Scientist: The target is a NAC transcription factor from Jatropha curcas: MAGEVGYRFCPNDEELVNHFLKLKMLGHDDQVSRIPEIDVLTVEPWDIPSMMPNNSNDGVWYFFCRRNHNGQRLHRTTNVGFWKTIGKTLKIKDIATKQILVFYQNGANGRVRTNWIMHEYNPTFDFPVQSDYVLCKLRQMPEDNNL

The starting design is a 71-residue minibinder: MSSIELVEQMIYYIMKKKSTQEEYEEWKREAKKLSGEEYKKFLRKVIKSLRKLLTQEQREDIEALIDDIED

Structure prediction before any mutation:
């Protein structure tokens, strides 16, 4: 598996879901310990990189987050902002859906969209699980002041 | 920052790596003539033309941001 072998941790969407998220939901935490658990509602996106056990080598950070009881809609409010789902829900074969979220920060002049992007993977497995998790892939998009 | 601004920043970032400043300025001139759904259609056309310079993930992000643009 690409995520198990090299010094570069670059799993594709299917590997993230079918290996890492599946094992986490089955209770095999010791087999996916390289991906920590973070409650995304208790932290700001810019604080997440320093919480990783290993810094990502490409500005990409992975973590598990517990799914709330109202999993139909995702509203992720933090102390200073919130995550908003954008675009269409994407399908990963028949094993998961992927949502794209952007972080908005509360400011003096209203809510300001940041360049923090998160991909949230929601499993569609048809079997009983020990824990109900989603997997999050966090990135910060490039910014250029010339625009 | 609006969704338009973020999409434009992403396009600029990619074009800056692989294109000339003149090509980027031409794109901006054409974009100024458009609004609403025509601008979204233009942005999607630009992304299609840049598809070989984009990863699948970058394209997914840009498409989602374009869909989030308000009129």
């Amino acid at each position: 598996m690409a995520g198990e072998v090299g010094y570069r941790f670059c799993p594709n969407d299917e590997e993230l879901v079918n290996h890492f998220l599946k094992l986490k939901m089955l209770g095999h935490d010791d087999q996916v310990s390289r991906i920590p658990e973070i409650d995304v509602l208790t932290v700001e996106p810019w604080d997440i990189p320093s919480m990783m056990p290993n810094n990502s080598n490409d500005g990409v950070w992975y973590f598990f987050c517990r799914r709330n009881h109202n999993g139909q809609r995702l509203h992720r409010t933090t102390n200073v902002g919130f995550w908003k789902t954008i675009g269409k829900t994407l399908k990963i074969k028949d094993i998961a859906t992927k949502q794209i979220l952007v972080f908005y920060q509360n400011g003096a002049n209203g809510r300001v969209r940041t360049n923090w992007i998160m991909h949230e993977y929601n499993p569609t497995f048809d079997f009983p699980v020990q824990s109900d998790y989603v997997l999050c892939k966090l990135r910060q998009m490039p910014e250029d002041n010339n625009l | 920052m609006s969704s338009i601004e973020l999409v434009e920043q992403m396009i600029y970032y990619i074009m800056k790596k692989k294109s000339t400043q003149e090509e980027y300025e031409e794109w901006k001139r054409e974009a100024k003539k458009l609004s609403g759904e025509e601008y979204k259609k233009f942005l999607r056309k630009v992304i299609k033309s840049l598809r070989k310079l984009l990863t699948q993930e970058q394209r997914e992000d840009i498409e989602a941001l374009i869909d989030d643009i308000e009129d």

Where do they meet?

Colleague: Binder helices 1 and 4 face target strands bearing basic K84, K98, R113, K137 and R139 alongside hydrophobic I86, L90 and I100, plus a loop from M141 to L147. Residues numbered above 71 are always the target's; the rest are the binder's unless I say otherwise. All structures and binding outcomes here are computed, not measured.

Scientist: Y13 rests against P142, and E57 forms salt bridges with K137 and R139. Does Y13H+E57Y give the target a stronger partner than the starting design?

Colleague: No, a weaker one is predicted. H13 still meets P142, but Y57 only leans on H119 and K137. Losing both salt bridges is the likely cost.

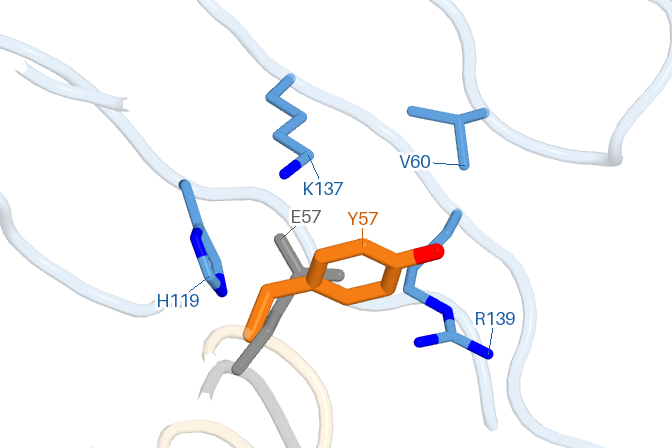
E57Y near target H119, K137 and R139, with the old side chain gray, the new one orange and target residues blue. Throughout, dashed lines are the polar contacts of just the one model drawn; the discussion ignores those that don't recur across predictions.

Scientist: S3 hydrogen-bonds to R113, and Q9 contacts L147. Is S3N+Q9N a tighter or looser binder?

Colleague: Neither; predicted affinity is about the same. N3 keeps the hydrogen bond, while the shorter N9 just grazes D144. The starting design remains the current lead.

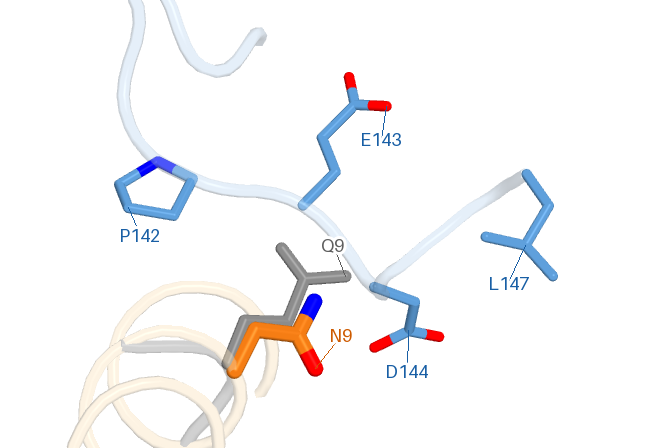
Q9N beside target P142, E143, D144 and L147.

Scientist: Y12 contacts D144, N146 and L147; D61 bonds to H119 and R139; A64 sits against I86 and I100; D68 pairs with K84 and R113. How does Y12F+D61F+A64V+D68R affect complex formation?

Colleague: It is predicted to be strongly disfavoured, with no reliable binding arrangement. Putting arginine opposite two basic residues is one plausible cause.

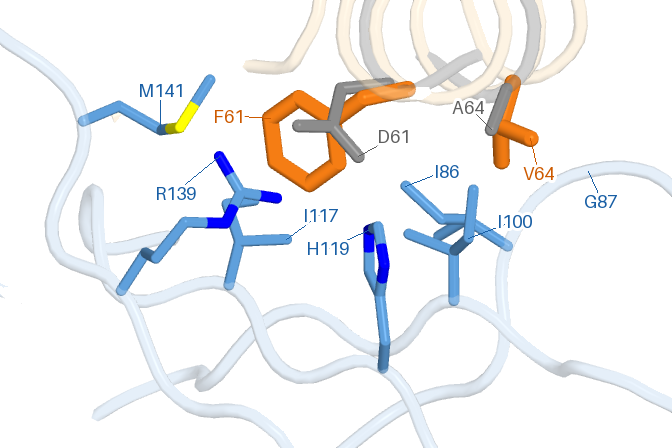
D61F and A64V overlaid on the starting pose, near target I86, I100, H119 and R139.

Scientist: L6 touches R113, M10 touches M141, L65 touches I86, and V7 has no lasting contact. Is L6M+V7A+M10Q+L65I beneficial for engaging the target?

Colleague: Yes, the prediction is beneficial, and this mutant becomes the current lead. M6, A7 and I65 all meet R113, while Q10 lies against N115 and M141. Closer packing around the arginine may explain it, though no single mutation can take credit.

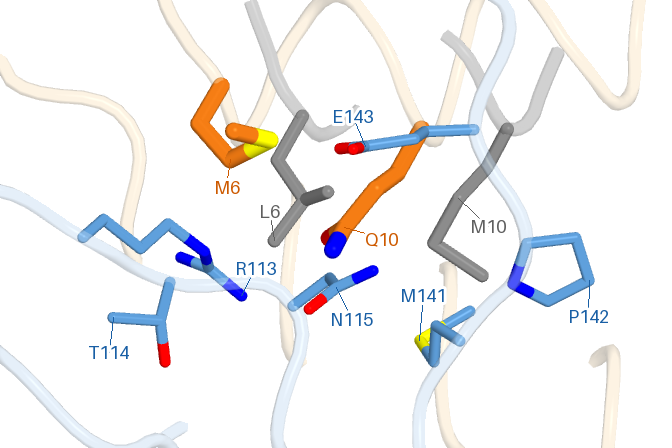
L6M and M10Q near target R113, N115, M141 and E143.

Scientist: Y12 now rests on L147, Y24 brushes it, and T20 and Q58 have no steady partners. Is Y12F+T20S+Y24L+Q58D an upgrade or a downgrade?

Colleague: A sideways move in the predictions, so the lead stays. None of the new residues holds the target, suggesting that those L147 contacts contribute little.

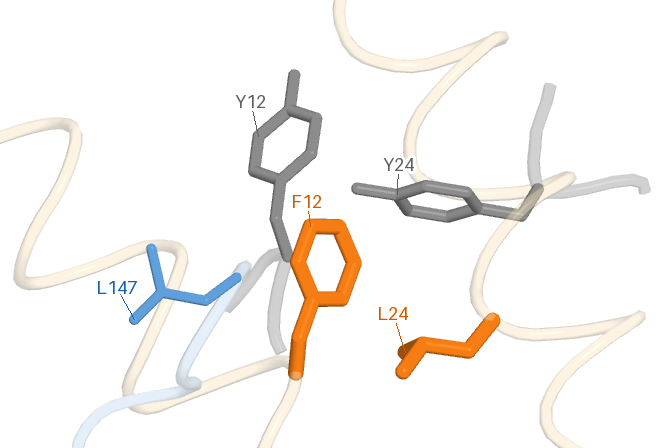
Y12F and Y24L near target L147.

Scientist: D61 bonds to H119 and R139, A64 meets I86 and I100, I65 meets R113 and M141, and D67 grazes G87. Does D61E+A64I+I65L+D67Q make a stronger partner?

Colleague: No, a far weaker one is predicted, without a dependable pose. Isoleucine may be too bulky for the space alanine occupies.

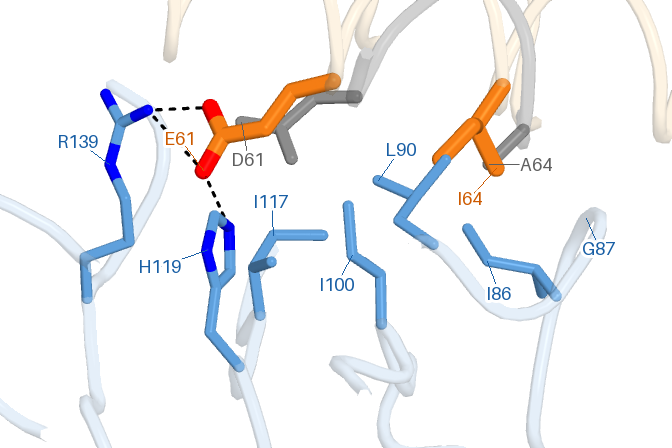
D61E and A64I near target I86, I100, H119 and R139.

Scientist: E57 pairs with K137 and R139, E60 with K98, and D61 with R139, while D67 is peripheral. Is E57H+E60D+D61N+D67P tighter or looser?

Colleague: Far looser, by prediction, and the model cannot place it reliably. Two negative charges vanish, another side chain shortens, and proline may distort helix 4; any could contribute.

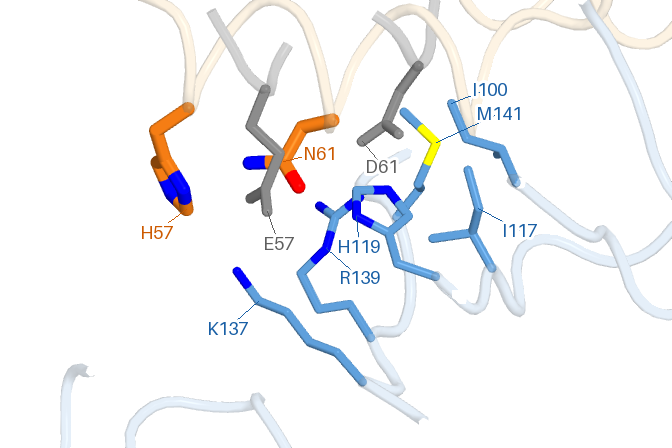
D61N and E57H overlaid on the lead's pose, near target H119, K137 and R139.

Scientist: Q10 contacts N115 and M141, E60 contacts L90 and K98, and A64 contacts I86 and I100. What does Q10H+E60W+A64L do to complex formation?

Colleague: It is predicted to be heavily disfavoured. The binder sits differently, with H10 on G87, W60 on R113 and L147, and L64 on I86, I117 and M141. The larger side chains probably cannot fit the earlier arrangement.

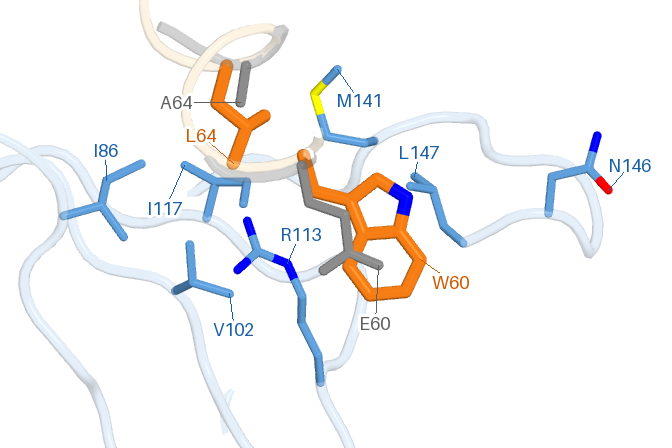
A64L and E60W near target I86, R113, I117, M141 and L147.

Scientist: M6 lies against R113 and E143, Y24 skims L147, and E57 bridges to K137 and R139. Can M6N+Y24K+E57A be regarded as beneficial?

Colleague: No, it is predicted to be very detrimental. N6 keeps R113, but K24 finds no partner and A57 scarcely reaches the target. The missing salt bridges are again suspects.

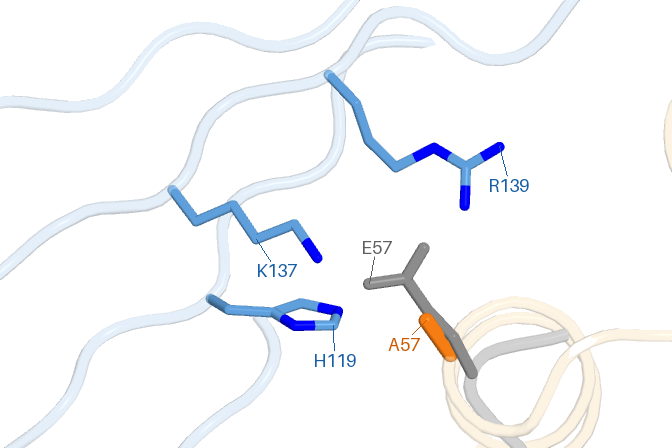
E57A facing target H119, K137 and R139.

Scientist: A7 touches R113, E57 has its salt bridges, D68 bonds to K84, R113 and Y104, and E70 has no partner. Is A7M+E57Q+D68E+E70Q an upgrade or a downgrade?

Colleague: A predicted downgrade. M7 adds V102, but neutral Q57 offers K137 a hydrogen bond in place of a salt bridge. E68 trades all three polar partners for the G87 backbone, so length seems to matter as well as charge.

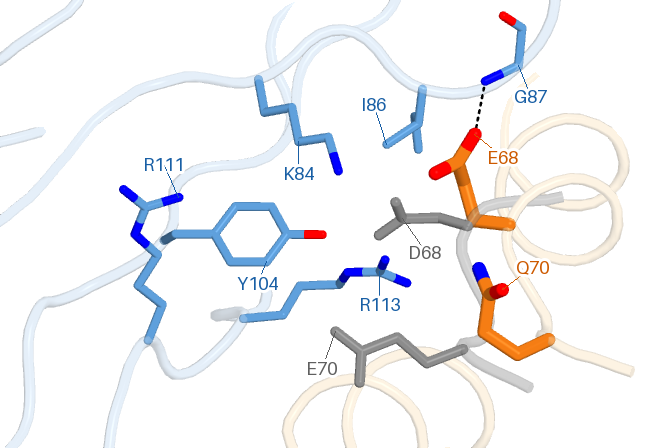
D68E and E70Q near target K84, G87, Y104 and R113.

Scientist: S2 makes no steady contact, and M6 touches R113 and E143. Does S2W+M6D give a stronger partner?

Colleague: No, a weaker one is expected. W2 reaches I86, V102 and R113, and D6 pairs with R113, but D68 loses its own salt bridge there. The two aspartates may compete for one arginine.

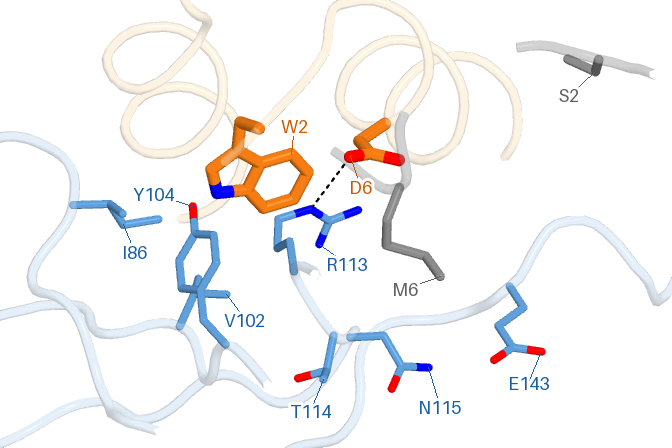
M6D and S2W near target I86, V102, R113 and E143.

Scientist: S3 has no regular partner in this lead, Y12 touches L147, and D61 bonds to H119 and R139. Is S3N+Y12F+D61L tighter or looser?

Colleague: Tighter in the predictions, making it the current lead. N3 hydrogen-bonds to the backbone of R111 and R113, and Q10 to that of T114. F12 makes no steady contact, and L61 only brushes the target. The backbone bonds may outweigh the lost salt bridge, though S3N and Y12F each appeared earlier in mutants with no net gain.

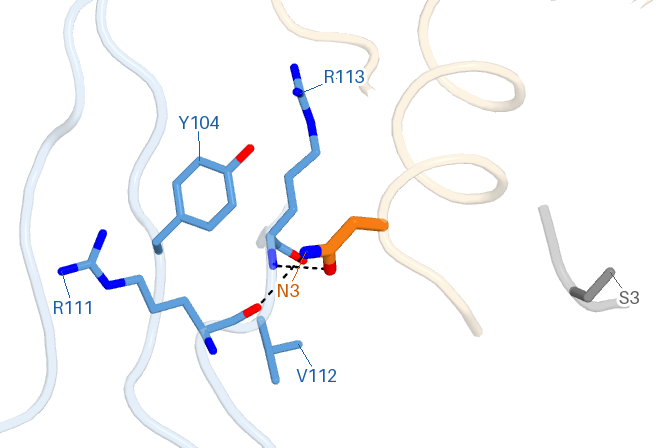
S3N beside target Y104, R111, V112 and R113.

Scientist: E60 rests on L90 and pairs with K98, though it is near the target's acidic D13. A64 meets I86 and I100. How does E60Q+A64F affect complex formation?

Colleague: It is predicted to be strongly disfavoured, with no trustworthy pose. Any relief from repulsion is probably outweighed by losing the K98 pairing, crowding at position 64, or both.

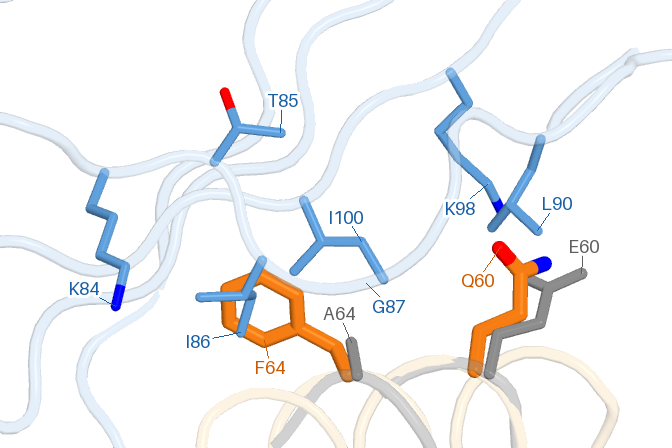
E60Q and A64F overlaid on the lead's pose, near target I86, L90, K98 and I100.

Scientist: Neither Y24 nor L53 holds the target steadily. Is Y24F+L53R beneficial?

Colleague: Yes, it is predicted to help and becomes the current lead. F24 settles against L147, a natural hydrophobic pairing, while R53 has no partner. These contacts don't fully explain the gain.

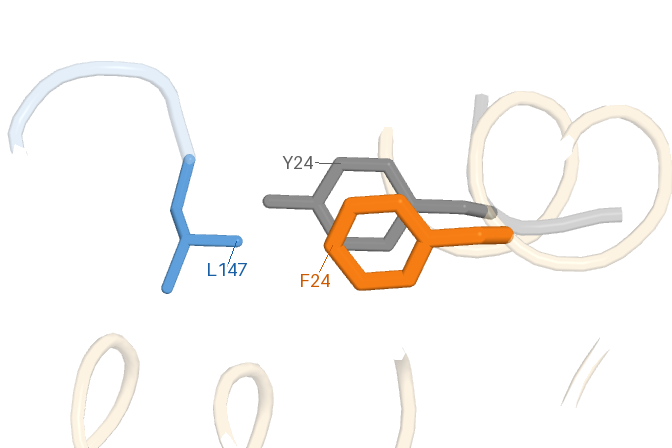
Y24F beside target L147.

Scientist: A7 touches R113, Q9 touches E143, F12 grazes L147, and D68 bonds to K84, R113 and Y104. Is A7M+Q9E+F12H+D68E an upgrade or a downgrade?

Colleague: A large predicted downgrade. M7 adds I86, while E9 and H12 only skim L147. E68 again swaps its polar partners for the G87 backbone, a likely cost, although A7M accompanies it both times.

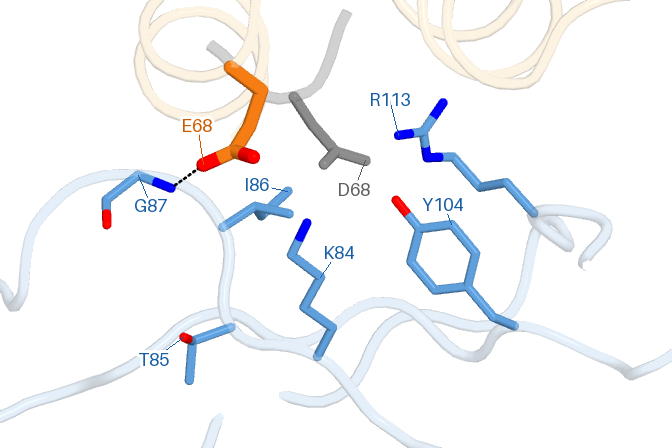
D68E near target K84, G87, Y104 and R113.

Scientist: M6 lies against R113, and Q10 hydrogen-bonds to R113 and the T114 backbone. Does M6L+Q10K make a stronger partner?

Colleague: No, the modelled partner is weaker. L6 keeps R113, but K10 bonds to N115 instead. Lysine cannot both donate and accept hydrogen bonds as glutamine does, which may matter here.

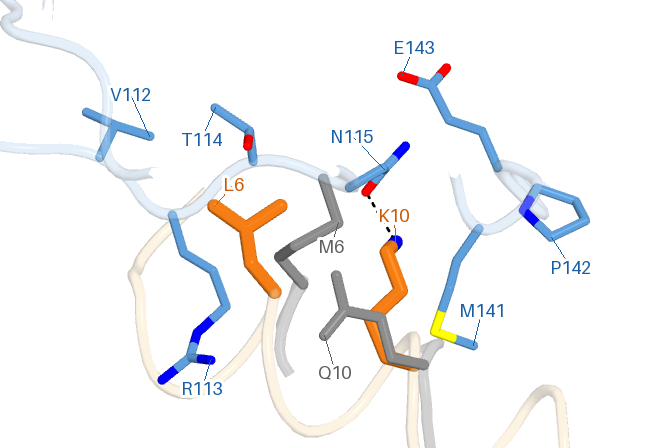
Q10K and M6L near target R113, T114, N115 and M141.

Scientist: E57 now pairs with K137 and sits near target D13, while D67 grazes G87. Is E57Y+D67L tighter or looser?

Colleague: Far looser, as predicted, with no convincing placement. Removing two acids from the helix facing this basic surface probably weakens the attraction.

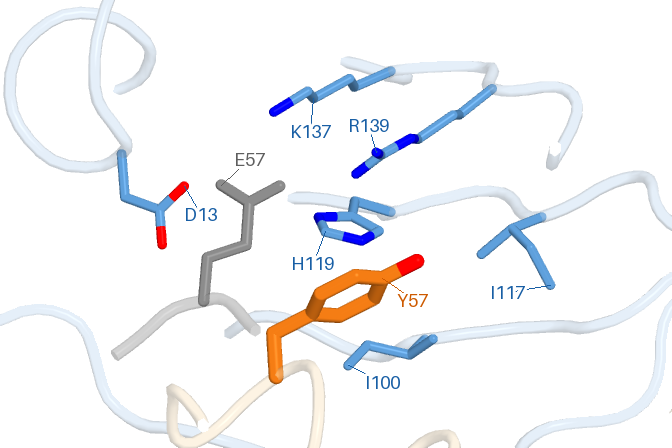
E57Y near target D13, H119, K137 and R139.

Scientist: Q9 contacts E143, E57 pairs with K137, and I65 lightly meets I86 and R113. What does Q9A+E57A+I65M do to complex formation?

Colleague: It is predicted to be sharply disfavoured. M65 gains I117, but A9 merely brushes L147 and A57 loses hold of the target, again suggesting a need for glutamate.

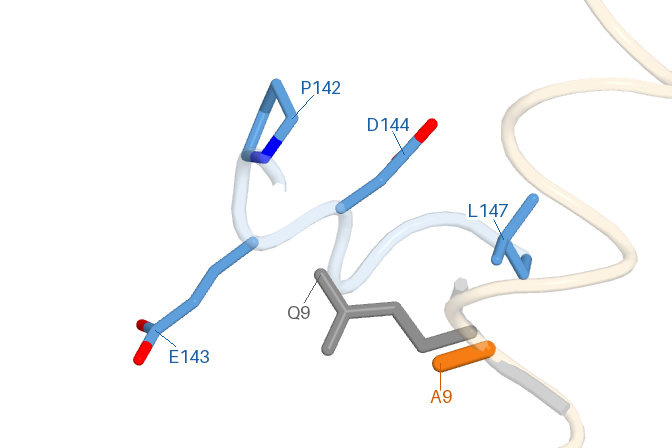
Q9A beside target P142, E143, D144 and L147.

Scientist: Q9 touches E143, K16 touches L147, K28 skims N146 and L147, and L61 grazes I100, I117, R139 and M141. Is Q9L+K16P+K28I+L61I beneficial?

Colleague: No, it is predicted to be detrimental. L9 adds L147 and I61 meets H119, but P16 and I28 have no steady contacts. Proline may also disturb helix 1.

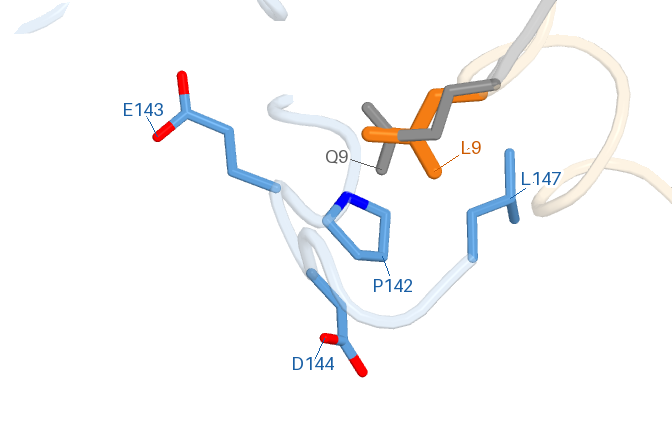
Q9L beside target P142, E143, D144 and L147.

Scientist: Which design comes out best overall?

Colleague: The current lead, carrying S3N+L6M+V7A+M10Q+Y12F+Y24F+L53R+D61L+L65I. It is predicted to bind far better than the starting design, with a confidently modelled interface: MSNIEMAEQQIFYIMKKKSTQEEFEEWKREAKKLSGEEYKKFLRKVIKSLRKRLTQEQRELIEAIIDDIED

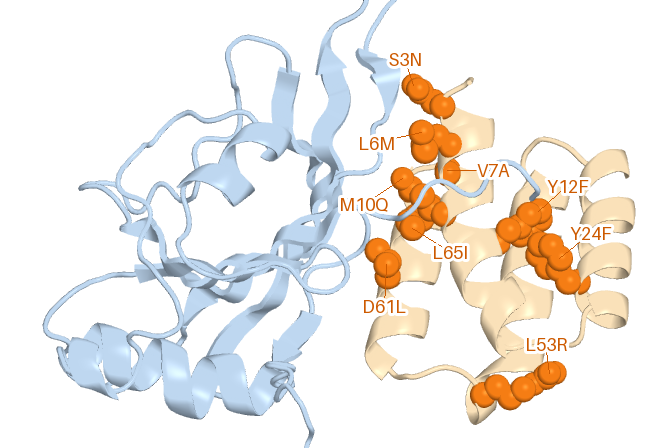
The final complex, with the target pale blue, the binder pale orange and side chains that differ from the start as orange spheres.

Scientist: So what does this target want from a binder?

Colleague: The predictions favour an acidic helix 4: E57 for K137, E60 for K98, and the short D68 for K84, R113 and Y104. Position 64 appears to need a small side chain against I86. Every mutant altering one of these four fares worse, although always with other mutations present. Position 61 can give up its charge, at least as leucine.

On helix 1, they favour neutral amides at N3 and Q10 for hydrogen bonds to the backbone around R113, with M6 and A7 against that arginine. Y13, I14 and F24 supply hydrophobic contacts to P142, M141 and L147, respectively. They argue against removing the three key acids, lengthening D68, enlarging A64, adding a rival acid at position 6, or putting proline in either contacting helix.